The binder covered a surface of the bleomycin resistance protein from Actinomycetes made of an exposed β-strand and the loops and helix around it. It was a 67-residue minibinder that paired its third strand with the target's strand and laid its first helix over nearby tyrosines. All structures and binding effects described here were computed, and none was observed in an experiment.

Target sequence: MPSNDLAATLEFYERLGFENAGADHSKWNYLIIRRGTVHLHFYLDADVDPLTTASSCYLYTDDADALYAMWQAIGVPTDPSTGSRLQAPVDTEYGIREFALIDPSGNLIRVGSPPLV

Starting binder: ISEELLNKFKEALRHDLRERGLNPDDFTIAVEREDLPDGEFSVILEAIRKDTGEVVLILHAQKLKIN

Computed backbone of the complex, before any changes:
Amino acid sequence: MPSNDLAATLEFYERLGFENAGADHSKWNYLIIRRGTVHLHFYLDADVDPLTTASSCYLYTDDADALYAMWQAIGVPTDPSTGSRLQAPVDTEYGIREFALIDPSGNLIRVGSPPLV
Amino acid sequence: ISEELLNKFKEALRHDLRERGLNPDDFTIAVEREDLPDGEFSVILEAIRKDTGEVVLILHAQKLKIN
Repeated sequence: MPSNDLAATLEFYERLGFENAGADHSKWNYLIIRRGTVHLHFYLDADVDPLTTASSCYLYTDDADALYAMWQAIGVPTDPSTGSRLQAPVDTEYGIREFALIDPSGNLIRVGSPPLV
Repeated sequence: ISEELLNKFKEALRHDLRERGLNPDDFTIAVEREDLPDGEFSVILEAIRKDTGEVVLILHAQKLKIN
């Protein structure tokens, strides 16, 4: 995924429970973060445009509402006028309960779980 | 990864094509999957235009444990 500021990206995701994967400290234009077995990759791009992004990152979890509440409690905004934000969980037409995270570079991270009963 | 969940991700990718003003019937969805220990997975879905072989959308889905 593109990032306009890799240091800011790392700080943002560290608050959400990710850690720097740390394996390649000499790469100045590339960041790898992980949480459990999930790895997210970022490259430096000052001209990110989220409307032209061809890739989606999708995280599937047991309870999307619980994770949303954890990240909201950390202080991720829900106001659509802010840059980085959360979008509340909805039951999608494709049968997944899904919320979205917009990171500081405008990347869309989709988070899904089984629908509520 | 169950076939039921994989089909939901395929429908998510078809939904994404429609949101971009594209017809999902013009695309093939290629799937690369890796089942990991303890029910974890990594799946890559690619929407490939049938007439050109161009990859237009990619969805990378990974299992995230909360604990």

The first mutant, Gln62Ala, had lower predicted affinity than the starting design. From the binder's third strand, Gln62 had rested against target Val38 and hydrogen-bonded to the backbone of target His39. Alanine kept the main-chain pairing with target Tyr58 and Tyr60 but was too short for either side-chain contact, which probably explained the loss. The starting design remained the current lead.

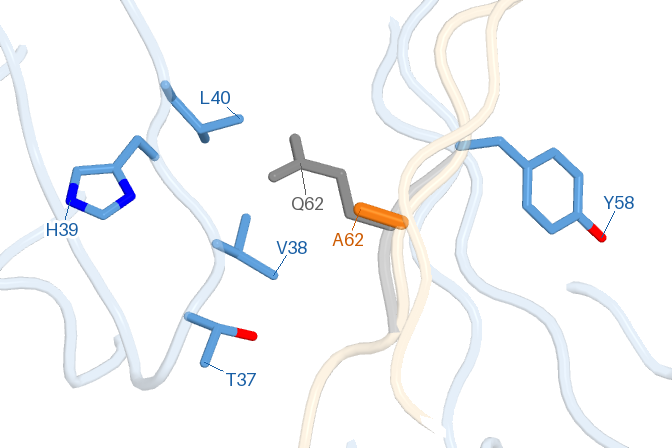
Gln62Ala near target Val38, His39 and Tyr58, with the old side chain in gray, the new one in orange and target residues in blue. The close-ups each come from a single predicted structure, whose polar contacts are dashed; the description keeps to bonds found in a majority of the models.

Val43Ile, Leu64Met and Ile66Leu together were expected to enhance affinity, and this mutant became the current lead. In the binder's C-terminal loop, Met64 kept leucine's contacts with target Arg35, Val38 and Leu59 and also reached Trp71, plausibly because its unbranched chain could extend farther into this largely hydrophobic pocket. Binder residue 66 moved from target Asp63 and Met70 to Leu67, and the backbone of binder Lys65 gained a hydrogen bond to target Arg35. Position 43, in the binder's second strand, had no lasting target contact with either residue. No single change could be given the credit.

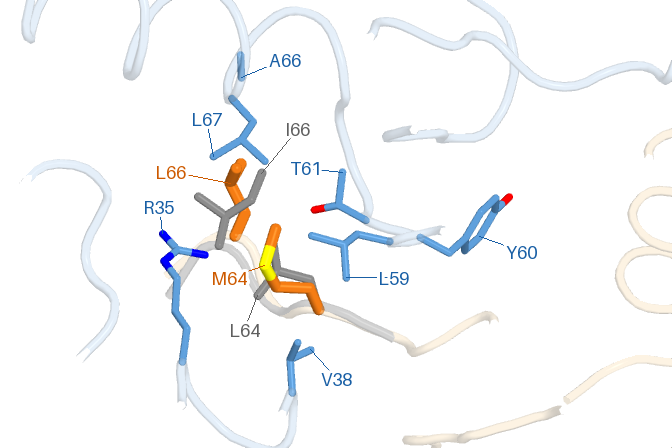
Leu64Met and Ile66Leu among target Arg35, Val38, Leu59 and Leu67.

Lys65Arg left predicted affinity about the same and was not kept. This binder loop residue lost its backbone hydrogen bond to target Arg35, and the arginine only grazed target Arg35 and Thr61. The bond apparently counted for little by itself.

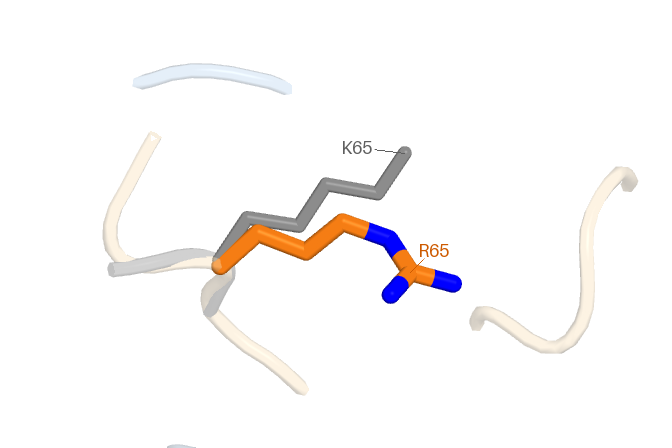
Lys65Arg, with no target residue close enough to be drawn.

His15Gln, in the binder's first helix, was expected neither to help nor to hurt. Histidine had touched target Glu93 and Tyr94, whereas glutamine touched only the tyrosine, and binder Leu66 picked up target Asp63. The imidazole ring seemed dispensable, but the current lead kept it.

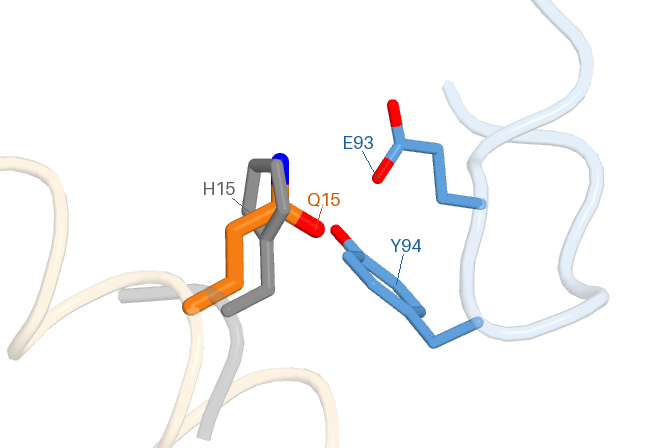
His15Gln beside target Glu93 and Tyr94.

With Lys65Asp, predicted affinity was essentially unchanged, so lysine stayed. Aspartate made the same main-chain hydrogen bond to target Arg35. Tolerance of a reversed charge suggested that this binder side chain had little part in the interface.

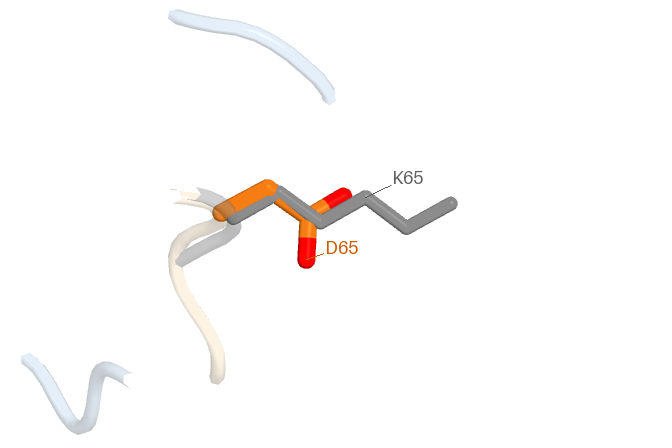
Lys65Asp, shown without target residues because none is near enough.

Combining His15Glu, Gln62Ile and Met64Leu gave much lower predicted affinity, and the mutant was dropped. Binder Ile62 still touched target Val38 but had no polar group for the His39 backbone. Binder Leu64 lost target Arg35, Trp71 and the hydrogen bond to Thr61, while binder Lys65 lost its bond to Arg35. Binder Glu15 no longer contacted target Glu93, which may have repelled it. Any of these could have contributed.

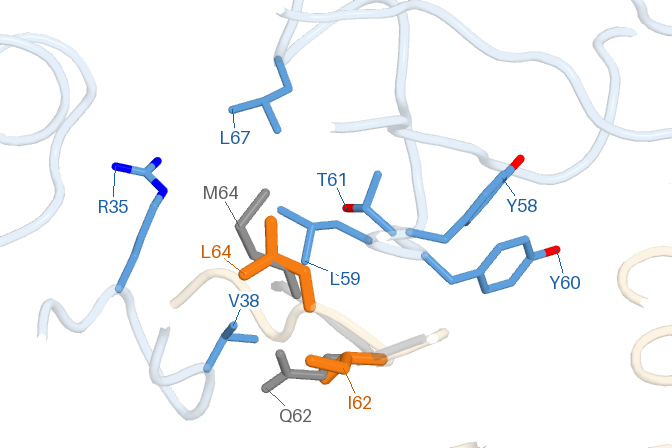
Met64Leu and Gln62Ile near target Arg35, Val38, Tyr58 and Leu59.

Leu59Phe, in the binder's third strand, made no real difference to predicted affinity and was set aside. Both side chains lay against target Tyr58. Binder Ala61 and Lys63 gained contacts with target Tyr58 and Thr61, respectively, while binder Arg20 lost its hydrogen bond to the target Thr53 backbone. Either hydrophobic residue seemed adequate for covering the tyrosine.

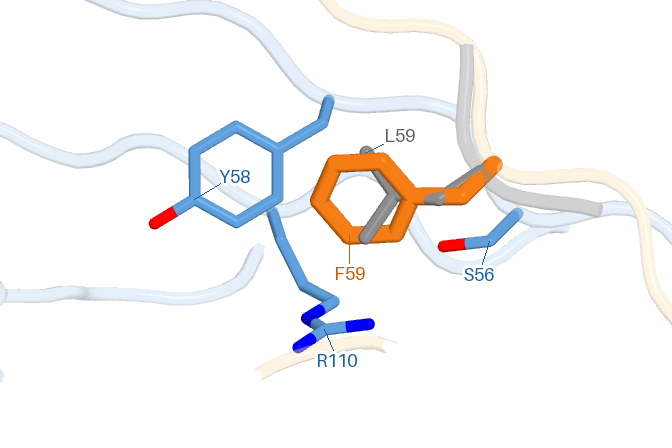
Leu59Phe with target Ser56, Tyr58 and Arg110.

The mutant carrying Asp16Gln, Glu40Thr and Gln62Leu was expected to reduce affinity and was not adopted. In the binder's helix, Gln16 gave up the salt bridge to target Arg110 and hydrogen-bonded to target Ser56, while binder Glu19 took over the bridge. On the second strand, binder Thr40 lost glutamate's hydrogen bond to target Thr37 and hardly reached that residue. Binder Leu62 contacted target Val38 and Leu59 but could not bond to His39. That loss was shared with the earlier changes at position 62, though it was not isolated here.

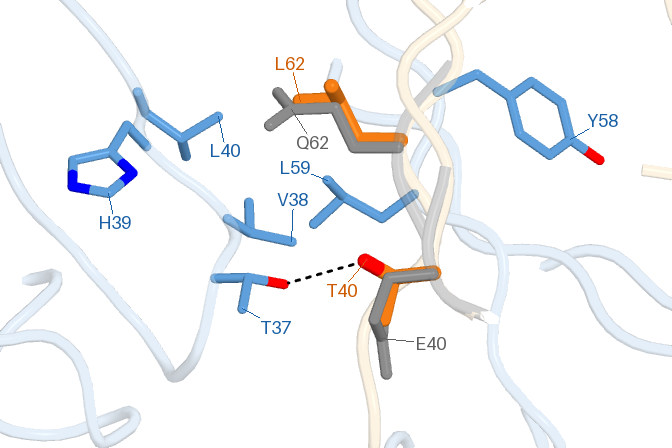
Gln62Leu and Glu40Thr near target Thr37, Val38, His39 and Leu59.

Predicted affinity held roughly level with Phe41Trp, in the binder's second strand, and phenylalanine was retained. Each ring leaned on target Tyr60, and the larger one found no additional partner. Small contact shifts elsewhere in the binder brought no net benefit.

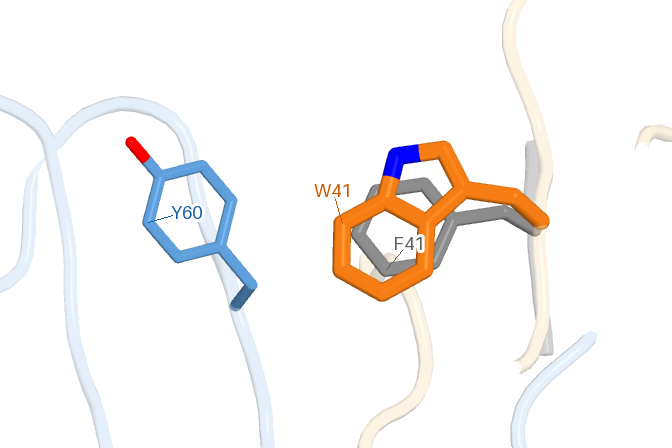
Phe41Trp against target Tyr60.

Ile58Phe was expected to have little effect on affinity and was not carried forward. In the binder's third strand, isoleucine had formed main-chain hydrogen bonds with target Ala54 and Ser56, whereas phenylalanine merely brushed Ser56. Binder Arg20 also lost its bond to target Thr53. The contacts did not explain why these losses cost so little.

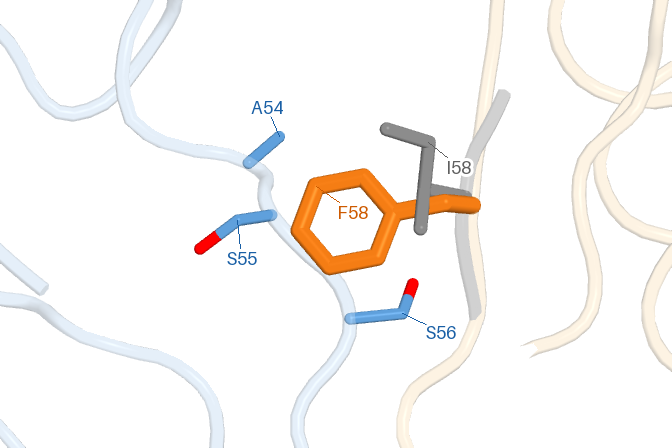
Ile58Phe beside target Ala54, Ser55 and Ser56.

Ile58Ser gave about the same predicted affinity as the current lead, which stayed in place. Serine preserved the main-chain pairing and added a hydrogen bond to target Ser55. Such a bond may gain little if it just replaces one to water, and this binder position appeared indifferent to both size and polarity.

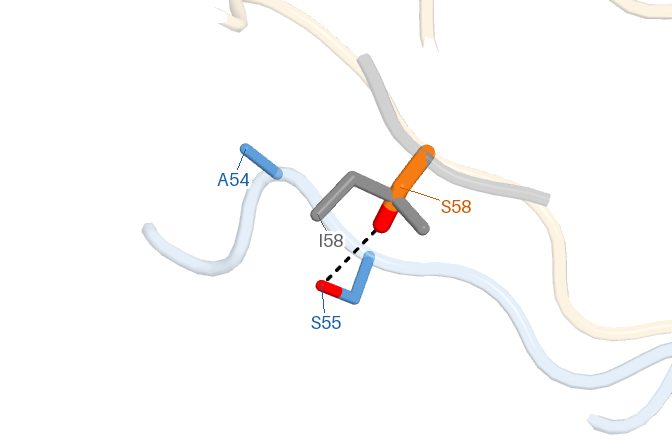
Ile58Ser next to target Ala54 and Ser55.

Ala12Ile was expected to help, and it joined the current lead. From the binder's first helix, alanine had reached only target Tyr94, but isoleucine spanned Tyr94 and Tyr58. Binder Leu59 gained a contact with target Ser56, while binder Phe9 and Glu11 lost theirs with target Ile96 and Tyr94, respectively. The likely benefit was that a larger hydrophobic side chain filled spare room between the aromatic rings.

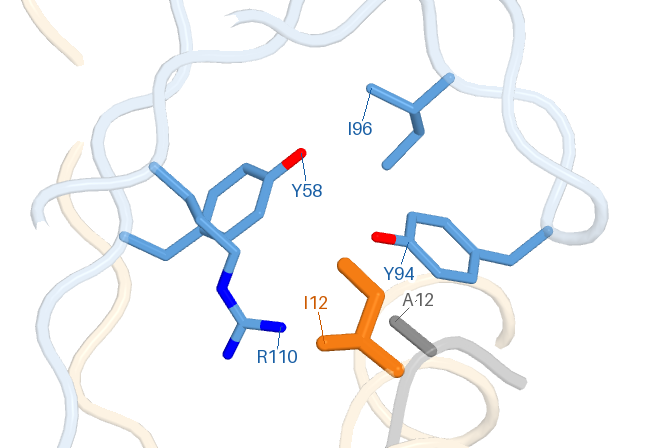
Ala12Ile among target Tyr58, Tyr94, Ile96 and Arg110.

Predicted affinity was lower with Met64Trp, so methionine stayed. Tryptophan kept the existing pocket contacts, added target Phe18, Leu67 and Val111, and hydrogen-bonded to the target Arg35 backbone. However, binder Lys65 and Leu66 lost their backbone bonds to target Arg35, and binder Ile58 lost one to target Ser56. New bonds from binder Lys63 and Lys65 to target Thr37 evidently did not compensate. The bulky ring may have fitted only by displacing the binder's loop.

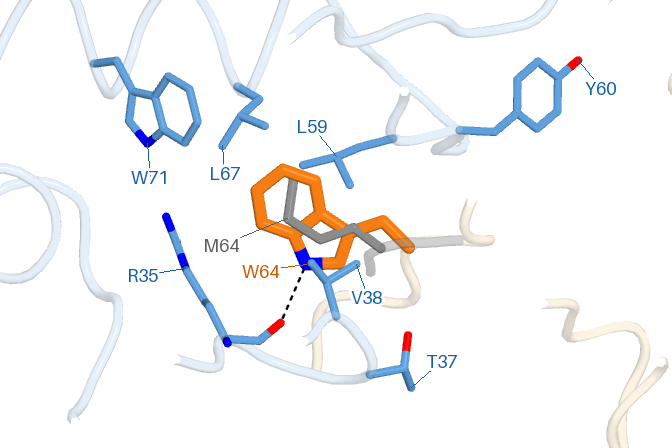
Met64Trp surrounded by target Arg35, Val38, Leu59, Leu67 and Trp71.

Glu40Phe gave higher predicted affinity and was taken into the current lead. Phenylalanine gave up the hydrogen bond to target Thr37 but still lay against that residue. Binder Leu36 now touched Thr37 too, the binder Lys63 backbone hydrogen-bonded to it, and binder Lys65 met target Gly36. A broad nonpolar face probably suited this target loop better than a carboxylate, which is costly to strip of water.

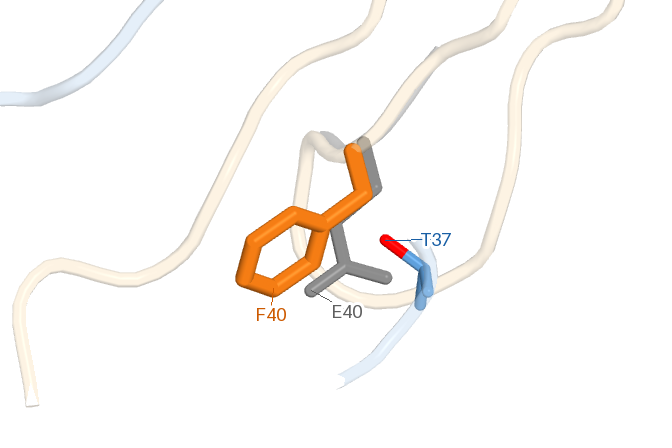
Glu40Phe against target Thr37.

Gln62Phe was expected to hurt binding and was discarded. The ring reached target Val38, Leu40, Cys57 and Leu59, but the hydrogen bond to His39 disappeared. So did backbone bonds from binder Ile58 and Lys63 to target Ser56 and Thr37, and the contact between binder Lys65 and target Gly36. As with the other replacements for Gln62, nonpolar contact did not appear to substitute for an amide that satisfied the target's backbone.

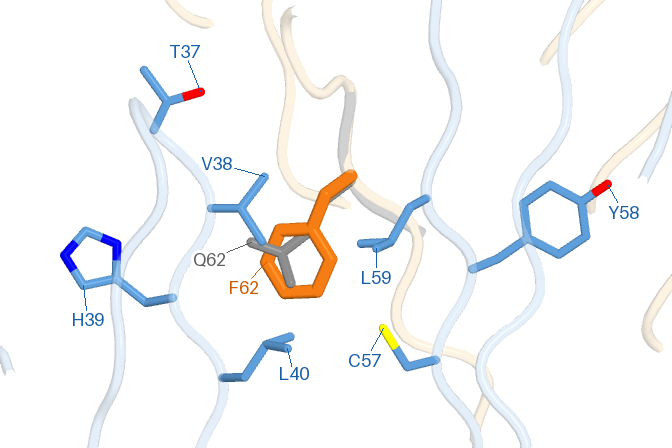
Gln62Phe near target Val38, His39, Leu40, Cys57 and Leu59.

Lys8Arg, in the binder's first helix, left predicted affinity much as it was, and lysine remained. Both residues lay along target Gly95 and Ile96, and the hydrogen bond simply moved from the backbone of Gly95 to that of Tyr94. Either long, basic side chain seemed able to cap this target loop.

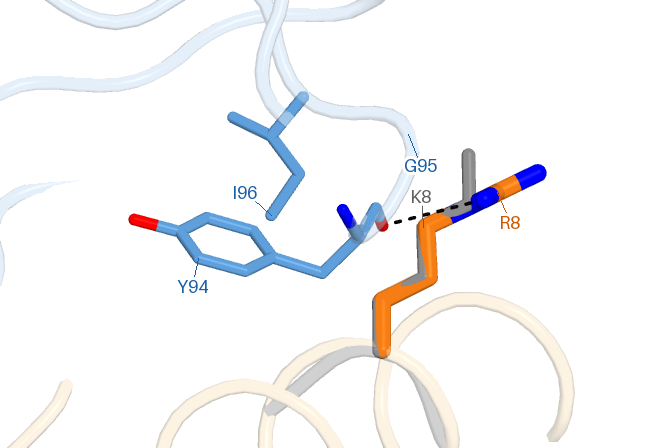
Lys8Arg beside target Tyr94, Gly95 and Ile96.

The best design overall carried Ala12Ile, Glu40Phe, Val43Ile, Leu64Met and Ile66Leu. Its predicted affinity was much higher than that of the starting design, and its interface was modelled with confidence.

Final binder: ISEELLNKFKEILRHDLRERGLNPDDFTIAVEREDLPDGFFSIILEAIRKDTGEVVLILHAQKMKLN

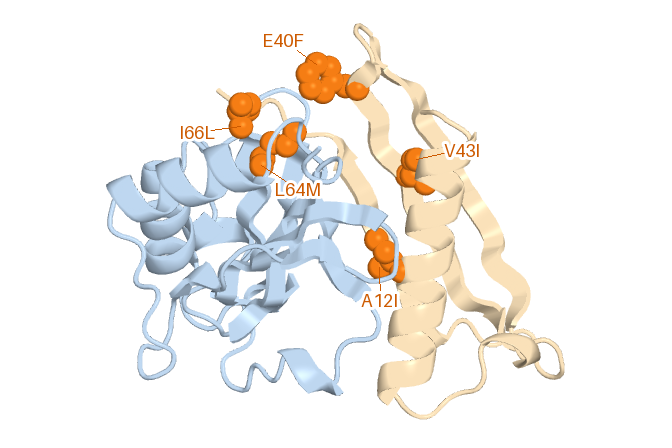
The whole final complex, with the target in pale blue, the binder in pale orange and side chains that differ from the start as orange spheres.

For this target, the predictions favored a binder strand paired with target Ser56, Tyr58 and Tyr60, with glutamine at binder position 62 bonding to the target His39 backbone. They favored isoleucine at binder position 12 between target Tyr58 and Tyr94, and phenylalanine at 40 over target Thr37. A flexible methionine at binder position 64, reaching target Trp71, was part of the preferred design, although its benefit over leucine was never isolated.

Binder position 8 accepted either lysine or arginine, 41 either phenylalanine or tryptophan, and 59 either leucine or phenylalanine, while 58 and 65 tolerated quite different side chains. The changes to avoid, according to the predictions, were nonpolar residues at binder position 62 and tryptophan at 64. At both sites, a large ring touched more of the target but came with lost hydrogen bonds and lower predicted affinity.